Researcher: The target is a type II toxin-antitoxin system toxin of the RelE/ParE family: MPTFKKEALRLSEWVVKEHPDFFKDLDKISTNNLGIFYKKKQKIKQNPLRFKHLSGGPNCYREAITDNIRLVYYVKSNVIWLLTIGRHNDAYKNYVKRLHSLREKLE

The starting binder is a nanobody: QLQLVESGGGLVQAGGSMRLSCAASGSIRIYYMGWHRQAPGKQRELVAAIVADLTVYFDSVKGRFTISRDNTKNTVYLQMNSLKVEDTAVYYCARFDDDDPDKVYWGQGTQVTVSS

Predicted complex (target, then binder):
């Protein structure tokens, strides 16, 4: 009787995927901020389009993890692509490059 | 390849306690880790899971079992208290992805037997 895992899957129609380098970003995040990230990820999965847009690319959004840490993601079809997480300045530099490389692979 | 090795299982009387350990060959800090169990003739079920400082428990073990981890040792623990005969099962450690059930790494399992 898988009560927790499968019930969560039935509540979401969005698919979350990560840019390959996203996991390297997570390795740099403190354990406390990692917990905040996972809580925010659940909110994003519920409605990814209601958060703050970024002007640097189509359908790019950002969410504050802390005052200093940003999560940037890209929405295409039913997929939420996690591009980067990190300090504000680094996140902005990384998401543009990662968005371009991701979109080339998707074409 | 990530390897997960469980230990700490065995025979225990009802009402007793037991602590399971899961040693990982690589980093587990950023991943969802869990304990699953499979009793004879039943399907494997999630018992407890942990990601960062967030935990969840199957209802029948809540208050009796505690999942924890030590990221410096890449080790996950399951403290089992007030054990019941119905807790008898093979317990498996797993690293998994909440969003992709096909991304699961399983341990070999450790037997827990609770006698009355």
């Amino acid at each position: 009787m898988p009560t927790f895992k499968k019930e969560a899957l039935r509540l979401s129609e969005w698919v979350v995927k990560e840019h390959p380098d996203f996991f390297k970003d997570l390795d740099k995040i403190s354990t406390n901020n990692l917990g905040i990230f996972y809580k925010k990820k659940q909110k994003i999965k519920q409605n990814p389009l209601r958060f703050k847009h970024l002007s640097g690319g189509p359908n790019c959004y950002r969410e504050a993890i802390t005052d200093n840490i940003r999560l940037v993601y890209y929405v295409k079809s039913n997929v939420i692509w996690l591009l980067t997480i990190g300090r504000h300045n680094d996140a902005y530099k990384n998401y543009v490059k990662r968005l371009h490389s991701l979109r080339e692979k998707l074409e | 390849q990530l390897q997960l090795v469980e230990s700490g299982g065995g025979l225990v009387q009802a009402g007793g306690s037991m602590r399971l350990s899961c040693a990982a060959s690589g980093s587990i800090r950023i991943y969802y880790m869990g304990w699953h169990r499979q009793a004879p003739g039943k399907q494997r079920e999630l018992v407890a899971a942990i990601v960062a400082d967030l935990t969840v428990y199957f209802d029948s073990v809540k208050g009796r079992f505690t999942i924890s981890r030590d990221n410096t040792k890449n080790t996950v623990y399951l403290q089992m208290n007030s054990l019941k005969v119905e807790d008898t099962a093979v317990y498996y450690c797993a690293r998994f992805d909440d969003d992709d059930p096909d991304k699961v790494y399983w341990g070999q399992g450790t037997q827990v037997t609770v006698s009355s």

How does it sit?

Modeller: Every structure and outcome here comes from prediction, not measurement. Numbering is sequential along each chain, with no antibody scheme.

In the binder's CDR1, Arg29 hydrogen-bonds to the target's backbone, while Ile30 nestles among target Phe23, Leu26, Asp27 and Leu34. In CDR2, Val51, Ala52 and Leu54 lie against the target's helical Tyr38, Leu34 and Lys39, respectively. Binder Leu46 and Phe58 meet target Phe4. In CDR3, Asp99 pairs with target lysines, and both it and Asp97 lie near target Glu18.

Researcher: What does Phe58 to Val do in CDR2?

Modeller: It is expected to make little difference, so the parent, our best design so far, stays. Valine gives up the contact with target Phe4, and binder Arg29 loses its bond to target Leu26. Neither seems essential.

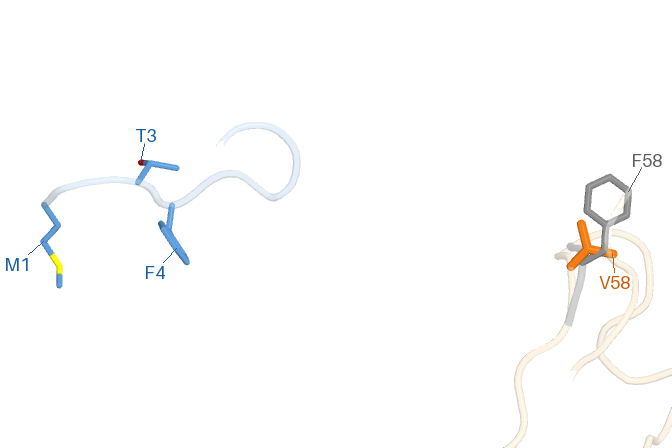
Phe58 to Val near target Met1, Thr3 and Phe4, with the old side chain gray, the new one orange and target residues blue. Here and below, any dashes link polar atoms that lie close in one sampled model; some don't hold up in repeat predictions, and the text doesn't count them.

Researcher: And Asp99 to Ile in CDR3?

Modeller: That is expected to hurt. Aspartate touches target Val16 and forms salt bridges with Lys41 and Lys45, whereas the variant cannot be placed reliably. Losing those bridges probably outweighs any relief from target Glu18's nearby negative charge.

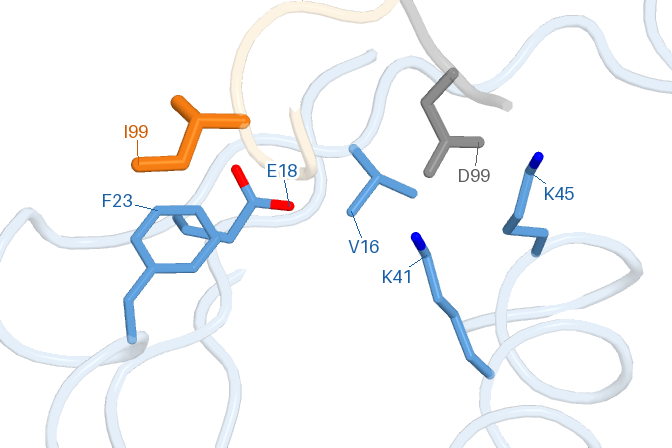
Asp99 to Ile, overlaid on the parent's pose, with target Val16, Glu18, Lys41 and Lys45.

Researcher: What about Ile30 to Phe in CDR1?

Modeller: The mutation is expected to hurt. Isoleucine fits among target Phe23, Leu26 and Leu34, and its backbone hydrogen-bonds to Tyr38. Phenylalanine yields no dependable pose, perhaps because its rigid ring is too bulky for this spot.

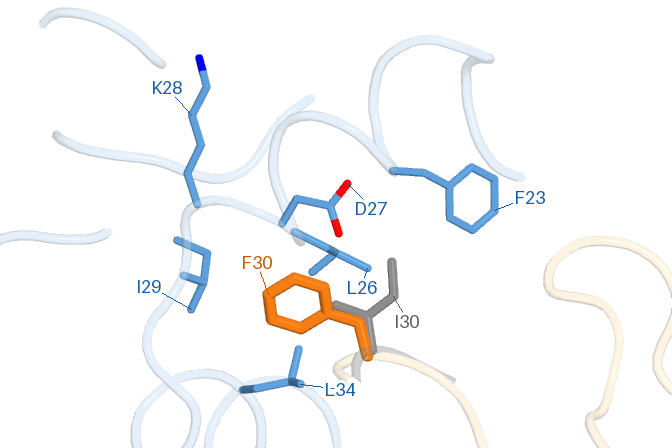
Ile30 to Phe, overlaid on the parent's pose, with target Phe23, Leu26 and Leu34.

Researcher: How does Asp98 to Pro fare in CDR3?

Modeller: It is expected to help greatly, and this variant becomes the parent. Aspartate only grazes target Leu9 and Gln42, and proline only brushes Lys45, but the pose shifts. Binder Asp97 gains a salt bridge with target Lys41. Binder Asp99 gains a backbone-to-backbone hydrogen bond with the target's strand residue Val16, settles against Lys41 and escapes Glu18. Proline restricts backbone motion and removes a charge, so it may work by positioning its neighbours.

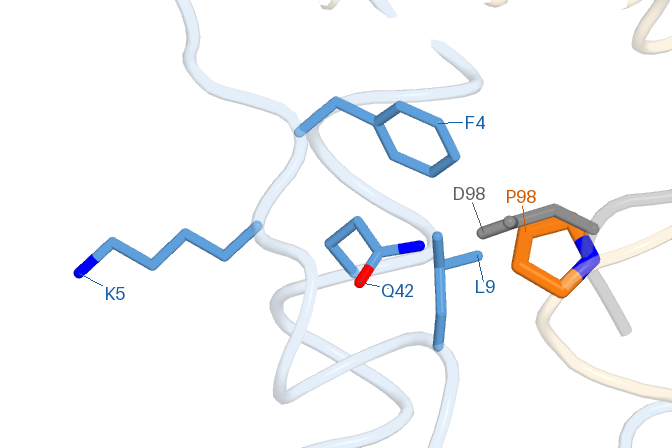
Asp98 to Pro, with target Phe4, Lys5, Leu9 and Gln42.

Researcher: With Pro98 in place, what about Phe96 to Tyr in the same loop?

Modeller: This step is expected to hurt badly. Phenylalanine has no consistent target contact, yet adding a hydroxyl leaves the binder's placement uncertain. The contacts do not explain it.

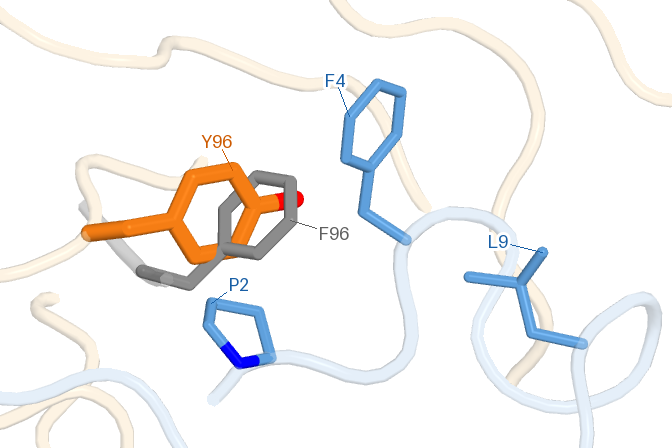
Phe96 to Tyr, with target Pro2, Phe4 and Leu9.

Researcher: And Tyr32 to Met in CDR1?

Modeller: Methionine is expected to hurt. Tyrosine rests against target Tyr38, while methionine only skims that ring and Phe4. Binder Asp99 also loses a hydrogen bond to target Gln42. A flat ring plausibly supports this packing better than a flexible chain.

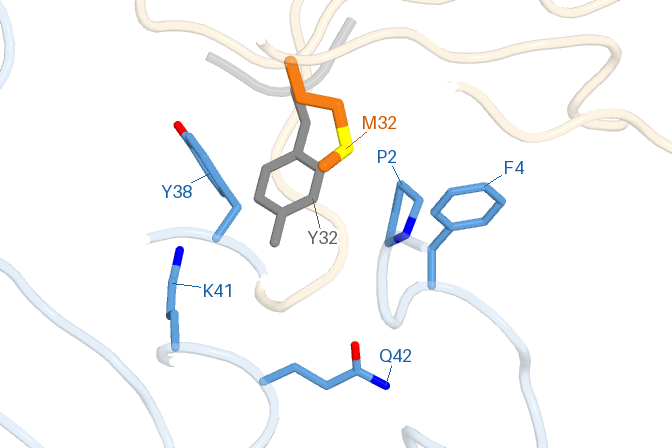
Tyr32 to Met, with target Phe4, Tyr38 and Gln42.

Researcher: What does Asp99 to Ile do on this parent?

Modeller: Here it is expected to hurt severely. Aspartate now combines the backbone bond to target Val16, salt bridges to Lys41 and Lys45, and a hydrogen bond to Gln42. Isoleucine has no polar side chain to offer, which may be why no convincing pose emerges.

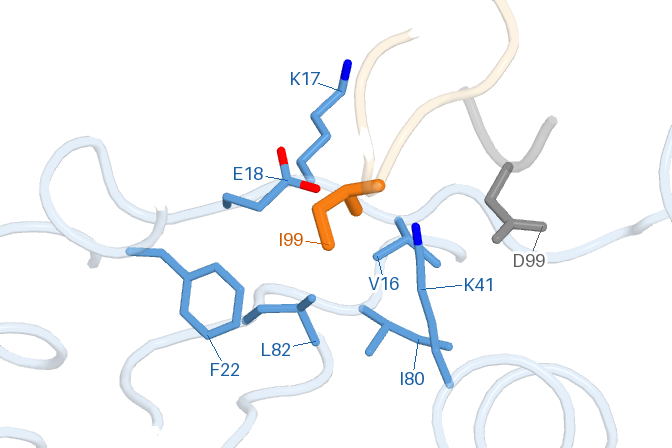
Asp99 to Ile, overlaid on the parent's pose, with target Val16, Glu18 and Lys41.

Researcher: What about Arg29 to Ile in CDR1?

Modeller: It is expected to hurt a great deal. Arginine hydrogen-bonds to the backbone of target Leu26, Asp27 and Ile29, where a helix gives way to a loop. The variant has no reliable placement, probably because isoleucine lacks both the reach and the side-chain donors.

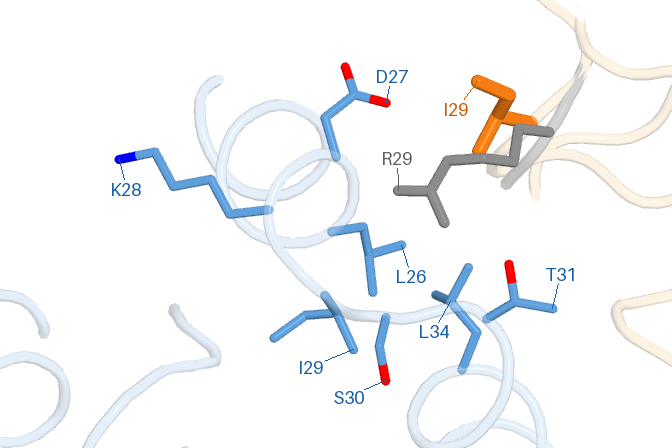
Arg29 to Ile, overlaid on the parent's pose, with target Leu26, Asp27 and Ile29.

Researcher: And Val56 to Asp in CDR2?

Modeller: That is expected to help, and Asp56 is carried forward. Valine makes no lasting contact, whereas aspartate lies against target Phe4 and hydrogen-bonds to its backbone. Binder Tyr32 and Ala49 gain contact with target Thr3, and binder Leu46 with target Phe4, though binder Asp100 leaves target Val15. A hydrogen-bond acceptor here may help settle the target's N-terminal loop.

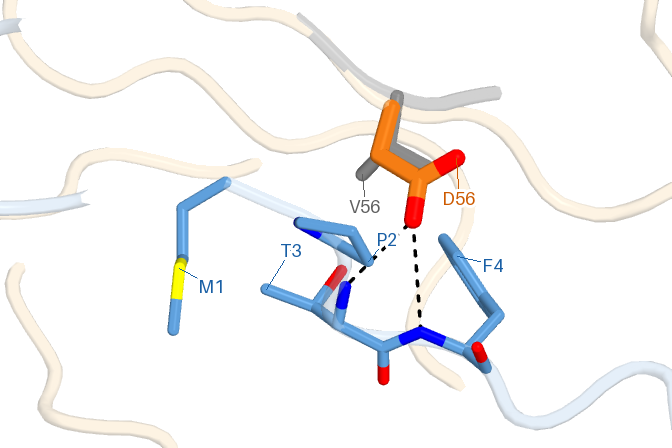
Val56 to Asp, with target Met1 through Phe4.

Researcher: How does Asp97 to Glu fare in CDR3?

Modeller: The longer acid is expected to hurt sharply. Aspartate bridges to target Lys41 while sitting near the like charge of Glu18. Glutamate gives no trustworthy pose; its extra reach might spoil the bridge or worsen the repulsion.

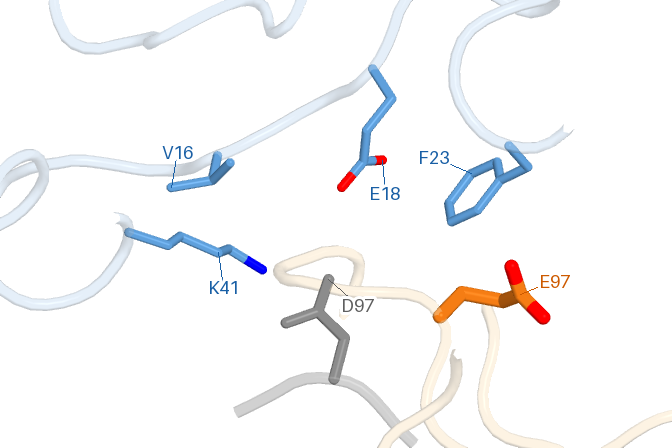
Asp97 to Glu, overlaid on the parent's pose, with target Glu18, Phe23 and Lys41.

Researcher: What about Ala49 to Tyr in CDR2?

Modeller: The expected effect is neutral, so the parent keeps alanine. Tyrosine trades contact with target Thr3 for Met1, Pro2 and Phe4. Binder Phe96 and Pro98 pick up target Pro2, while binder Tyr32 and Pro98 lose target Thr3. The gains and losses appear to cancel.

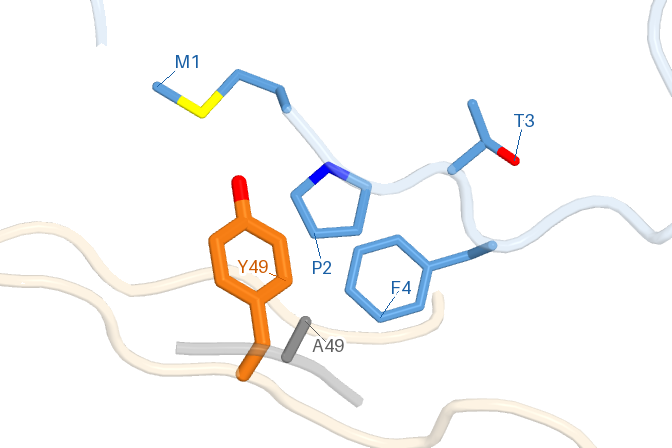
Ala49 to Tyr, with target Met1 through Phe4.

Researcher: Back in CDR1, what does Ile30 to Asp do?

Modeller: It is expected to hurt heavily, and the binder finds no clear position. Aspartate would put a charge where isoleucine meets the greasy target residues Phe23, Leu26 and Leu34, next to acidic Asp27, which is probably costly.

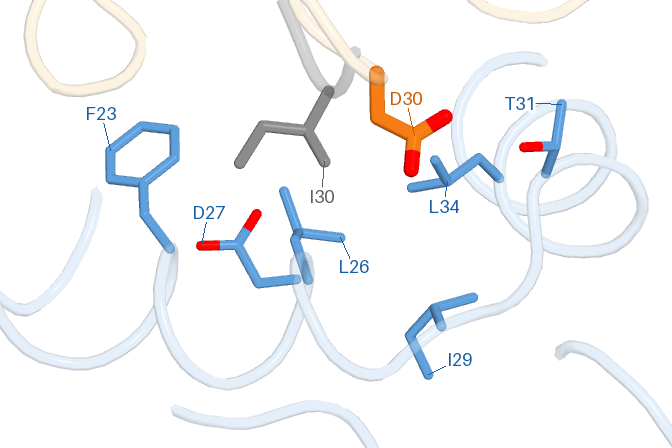
Ile30 to Asp, overlaid on the parent's pose, with target Phe23, Leu26, Asp27 and Leu34.

Researcher: And Ile30 to Tyr?

Modeller: Tyrosine, too, is expected to hurt greatly, with no dependable pose to replace isoleucine's packing. Taken with phenylalanine and aspartate, this suggests that the site prefers a side chain both compact and nonpolar.

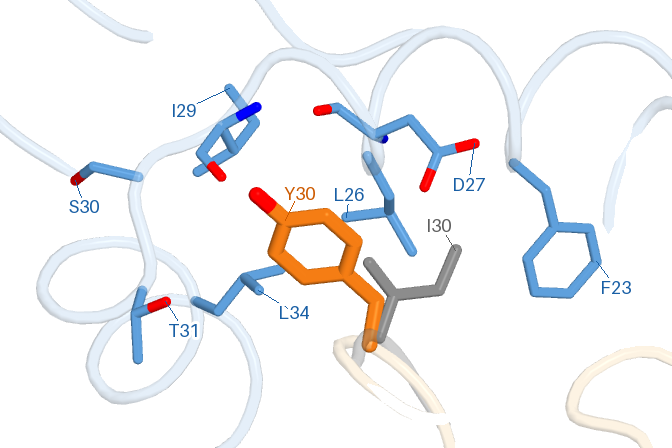
Ile30 to Tyr, overlaid on the parent's pose, with target Phe23, Leu26 and Leu34.

Researcher: What about Tyr32 to Ala together with Asp56 to Val?

Modeller: The pair is expected to hurt badly. It removes the ring touching target Thr3 and Tyr38 and the acid bonded to the backbone of Phe4, and the complex becomes uncertain. Earlier steps suggest both positions matter, but this one cannot divide the blame.

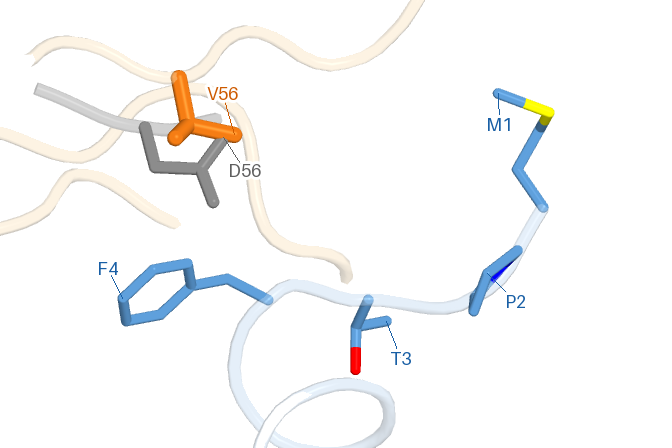
Asp56 to Val, with target Met1 through Phe4.

Researcher: How about Arg29 to Asp?

Modeller: Reversing that charge is expected to hurt severely. In this parent, arginine bonds to target Thr31 and the backbone of Asp27 and Ile29. The variant cannot be placed with confidence. Like isoleucine, aspartate is shorter and offers no side-chain donor, a likely shared cause.

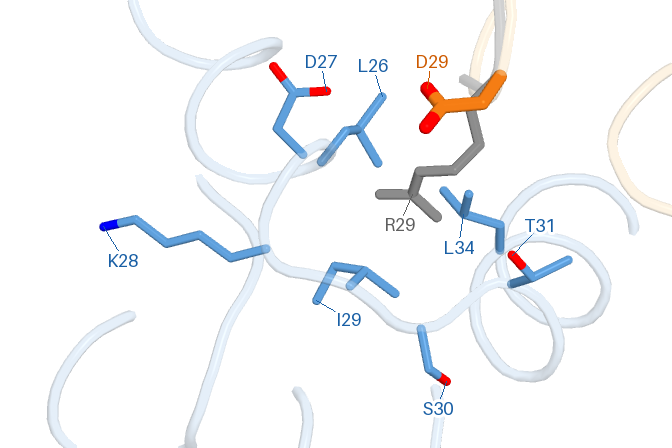
Arg29 to Asp, overlaid on the parent's pose, with target Asp27, Ile29 and Thr31.

Researcher: And Ala52 to Val in CDR2?

Modeller: This mutation is expected to hurt. Valine keeps alanine's contact with target Leu34 and adds Tyr38, but binder Tyr32 and Ala49 both lose target Thr3. Extra bulk against the helix may nudge the binder away from the N-terminal loop.

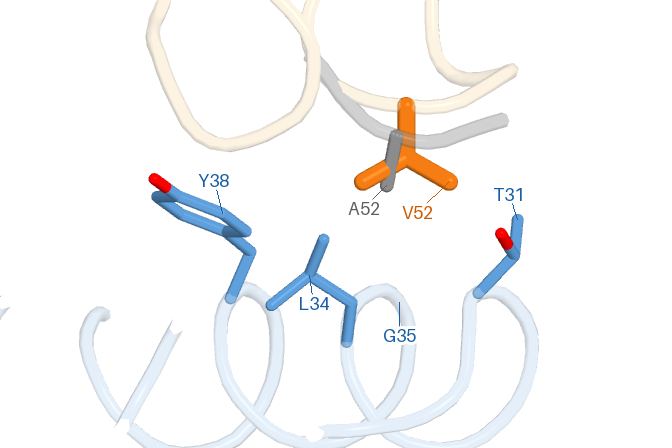
Ala52 to Val, with target Leu34, Gly35 and Tyr38.

Researcher: What do Asp56 to Tyr and Phe58 to Leu do together?

Modeller: They are expected to leave binding about the same, and the parent stays. Both old residues touch target Phe4, while neither new one holds a steady contact, and binder Tyr32, Ala49 and Pro98 lose target Thr3. The contacts do not explain this tolerance, but it cautions against treating Asp56's hydrogen bond as indispensable.

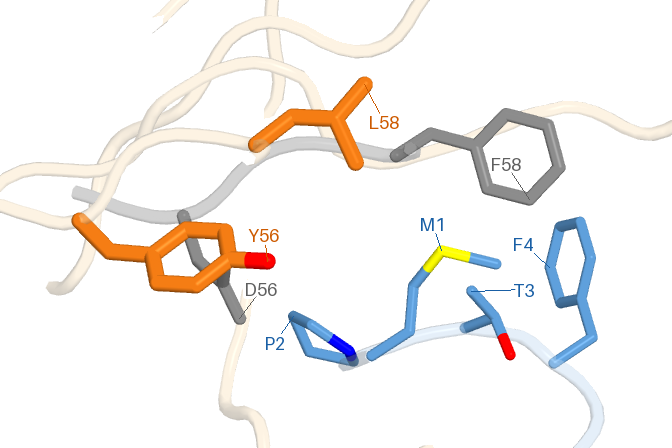
Asp56 to Tyr and Phe58 to Leu, with target Met1 through Phe4.

Researcher: What about Ala49 to Tyr with Asp97 to Trp?

Modeller: Together they are expected to help, and both are kept. Tyr49 covers target Pro2 and Phe4 instead of Thr3. Trp97 gives up the salt bridge to target Lys41, but replaces the like-charge encounter with Glu18 by a hydrogen bond and lies against Glu18, Phe23 and Tyr38.

Elsewhere, binder Arg29, Leu54 and Phe96 gain contacts with target Leu34, Tyr38 and Pro2, respectively. Binder Tyr32 and Pro98 lose target Thr3, and binder Asp99 loses its packing against target Val16. Since Tyr49 alone is neutral on the same parent, tryptophan, with its broad ring and donor nitrogen, probably drives the gain, though it may depend on Tyr49.

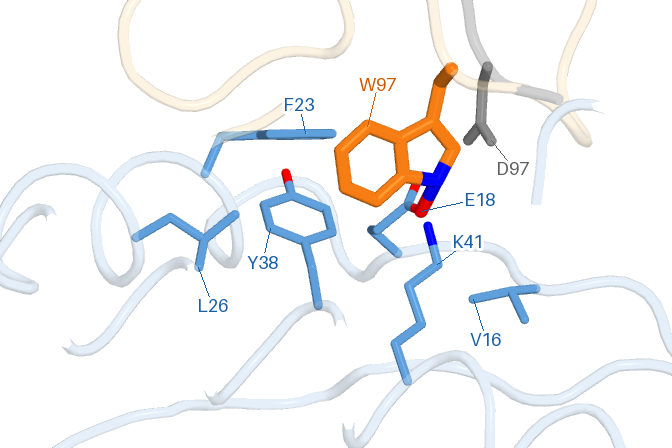
Asp97 to Trp, with target Glu18, Phe23, Tyr38 and Lys41.

Researcher: Where does that leave the design?

Modeller: The best variant carries Tyr49, Asp56, Trp97 and Pro98. It is predicted to bind far better than the start, with moderate confidence in its interface.

Its sequence is: QLQLVESGGGLVQAGGSMRLSCAASGSIRIYYMGWHRQAPGKQRELVAYIVADLTDYFDSVKGRFTISRDNTKNTVYLQMNSLKVEDTAVYYCARFWPDDPDKVYWGQGTQVTVSS

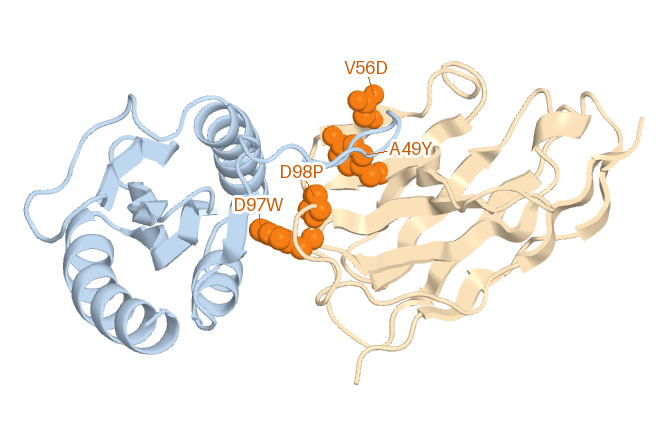
The whole final complex, with the target pale blue, the binder pale orange and side chains that differ from the start as orange spheres.

Researcher: What does this target want from a binder?

Modeller: In CDR1, the predictions favor a long hydrogen-bond donor, Arg29, for the target's backbone; a compact hydrophobe, Ile30, for the patch around target Phe23 and Leu34; and a ring, Tyr32, against target Tyr38. In CDR3, they favor Phe96, Trp97 beside target Glu18, proline at 98, and an acid at 99 facing target Lys45. In CDR2, they prefer a small Ala52 and aspartate over valine at 56, while 49 and 58 are more forgiving.

They argue against charge or aromatic bulk at binder position 30, stripping the polar groups from 29 or 99, removing the ring at 32, enlarging 52, and placing tyrosine at 96 or glutamate at 97.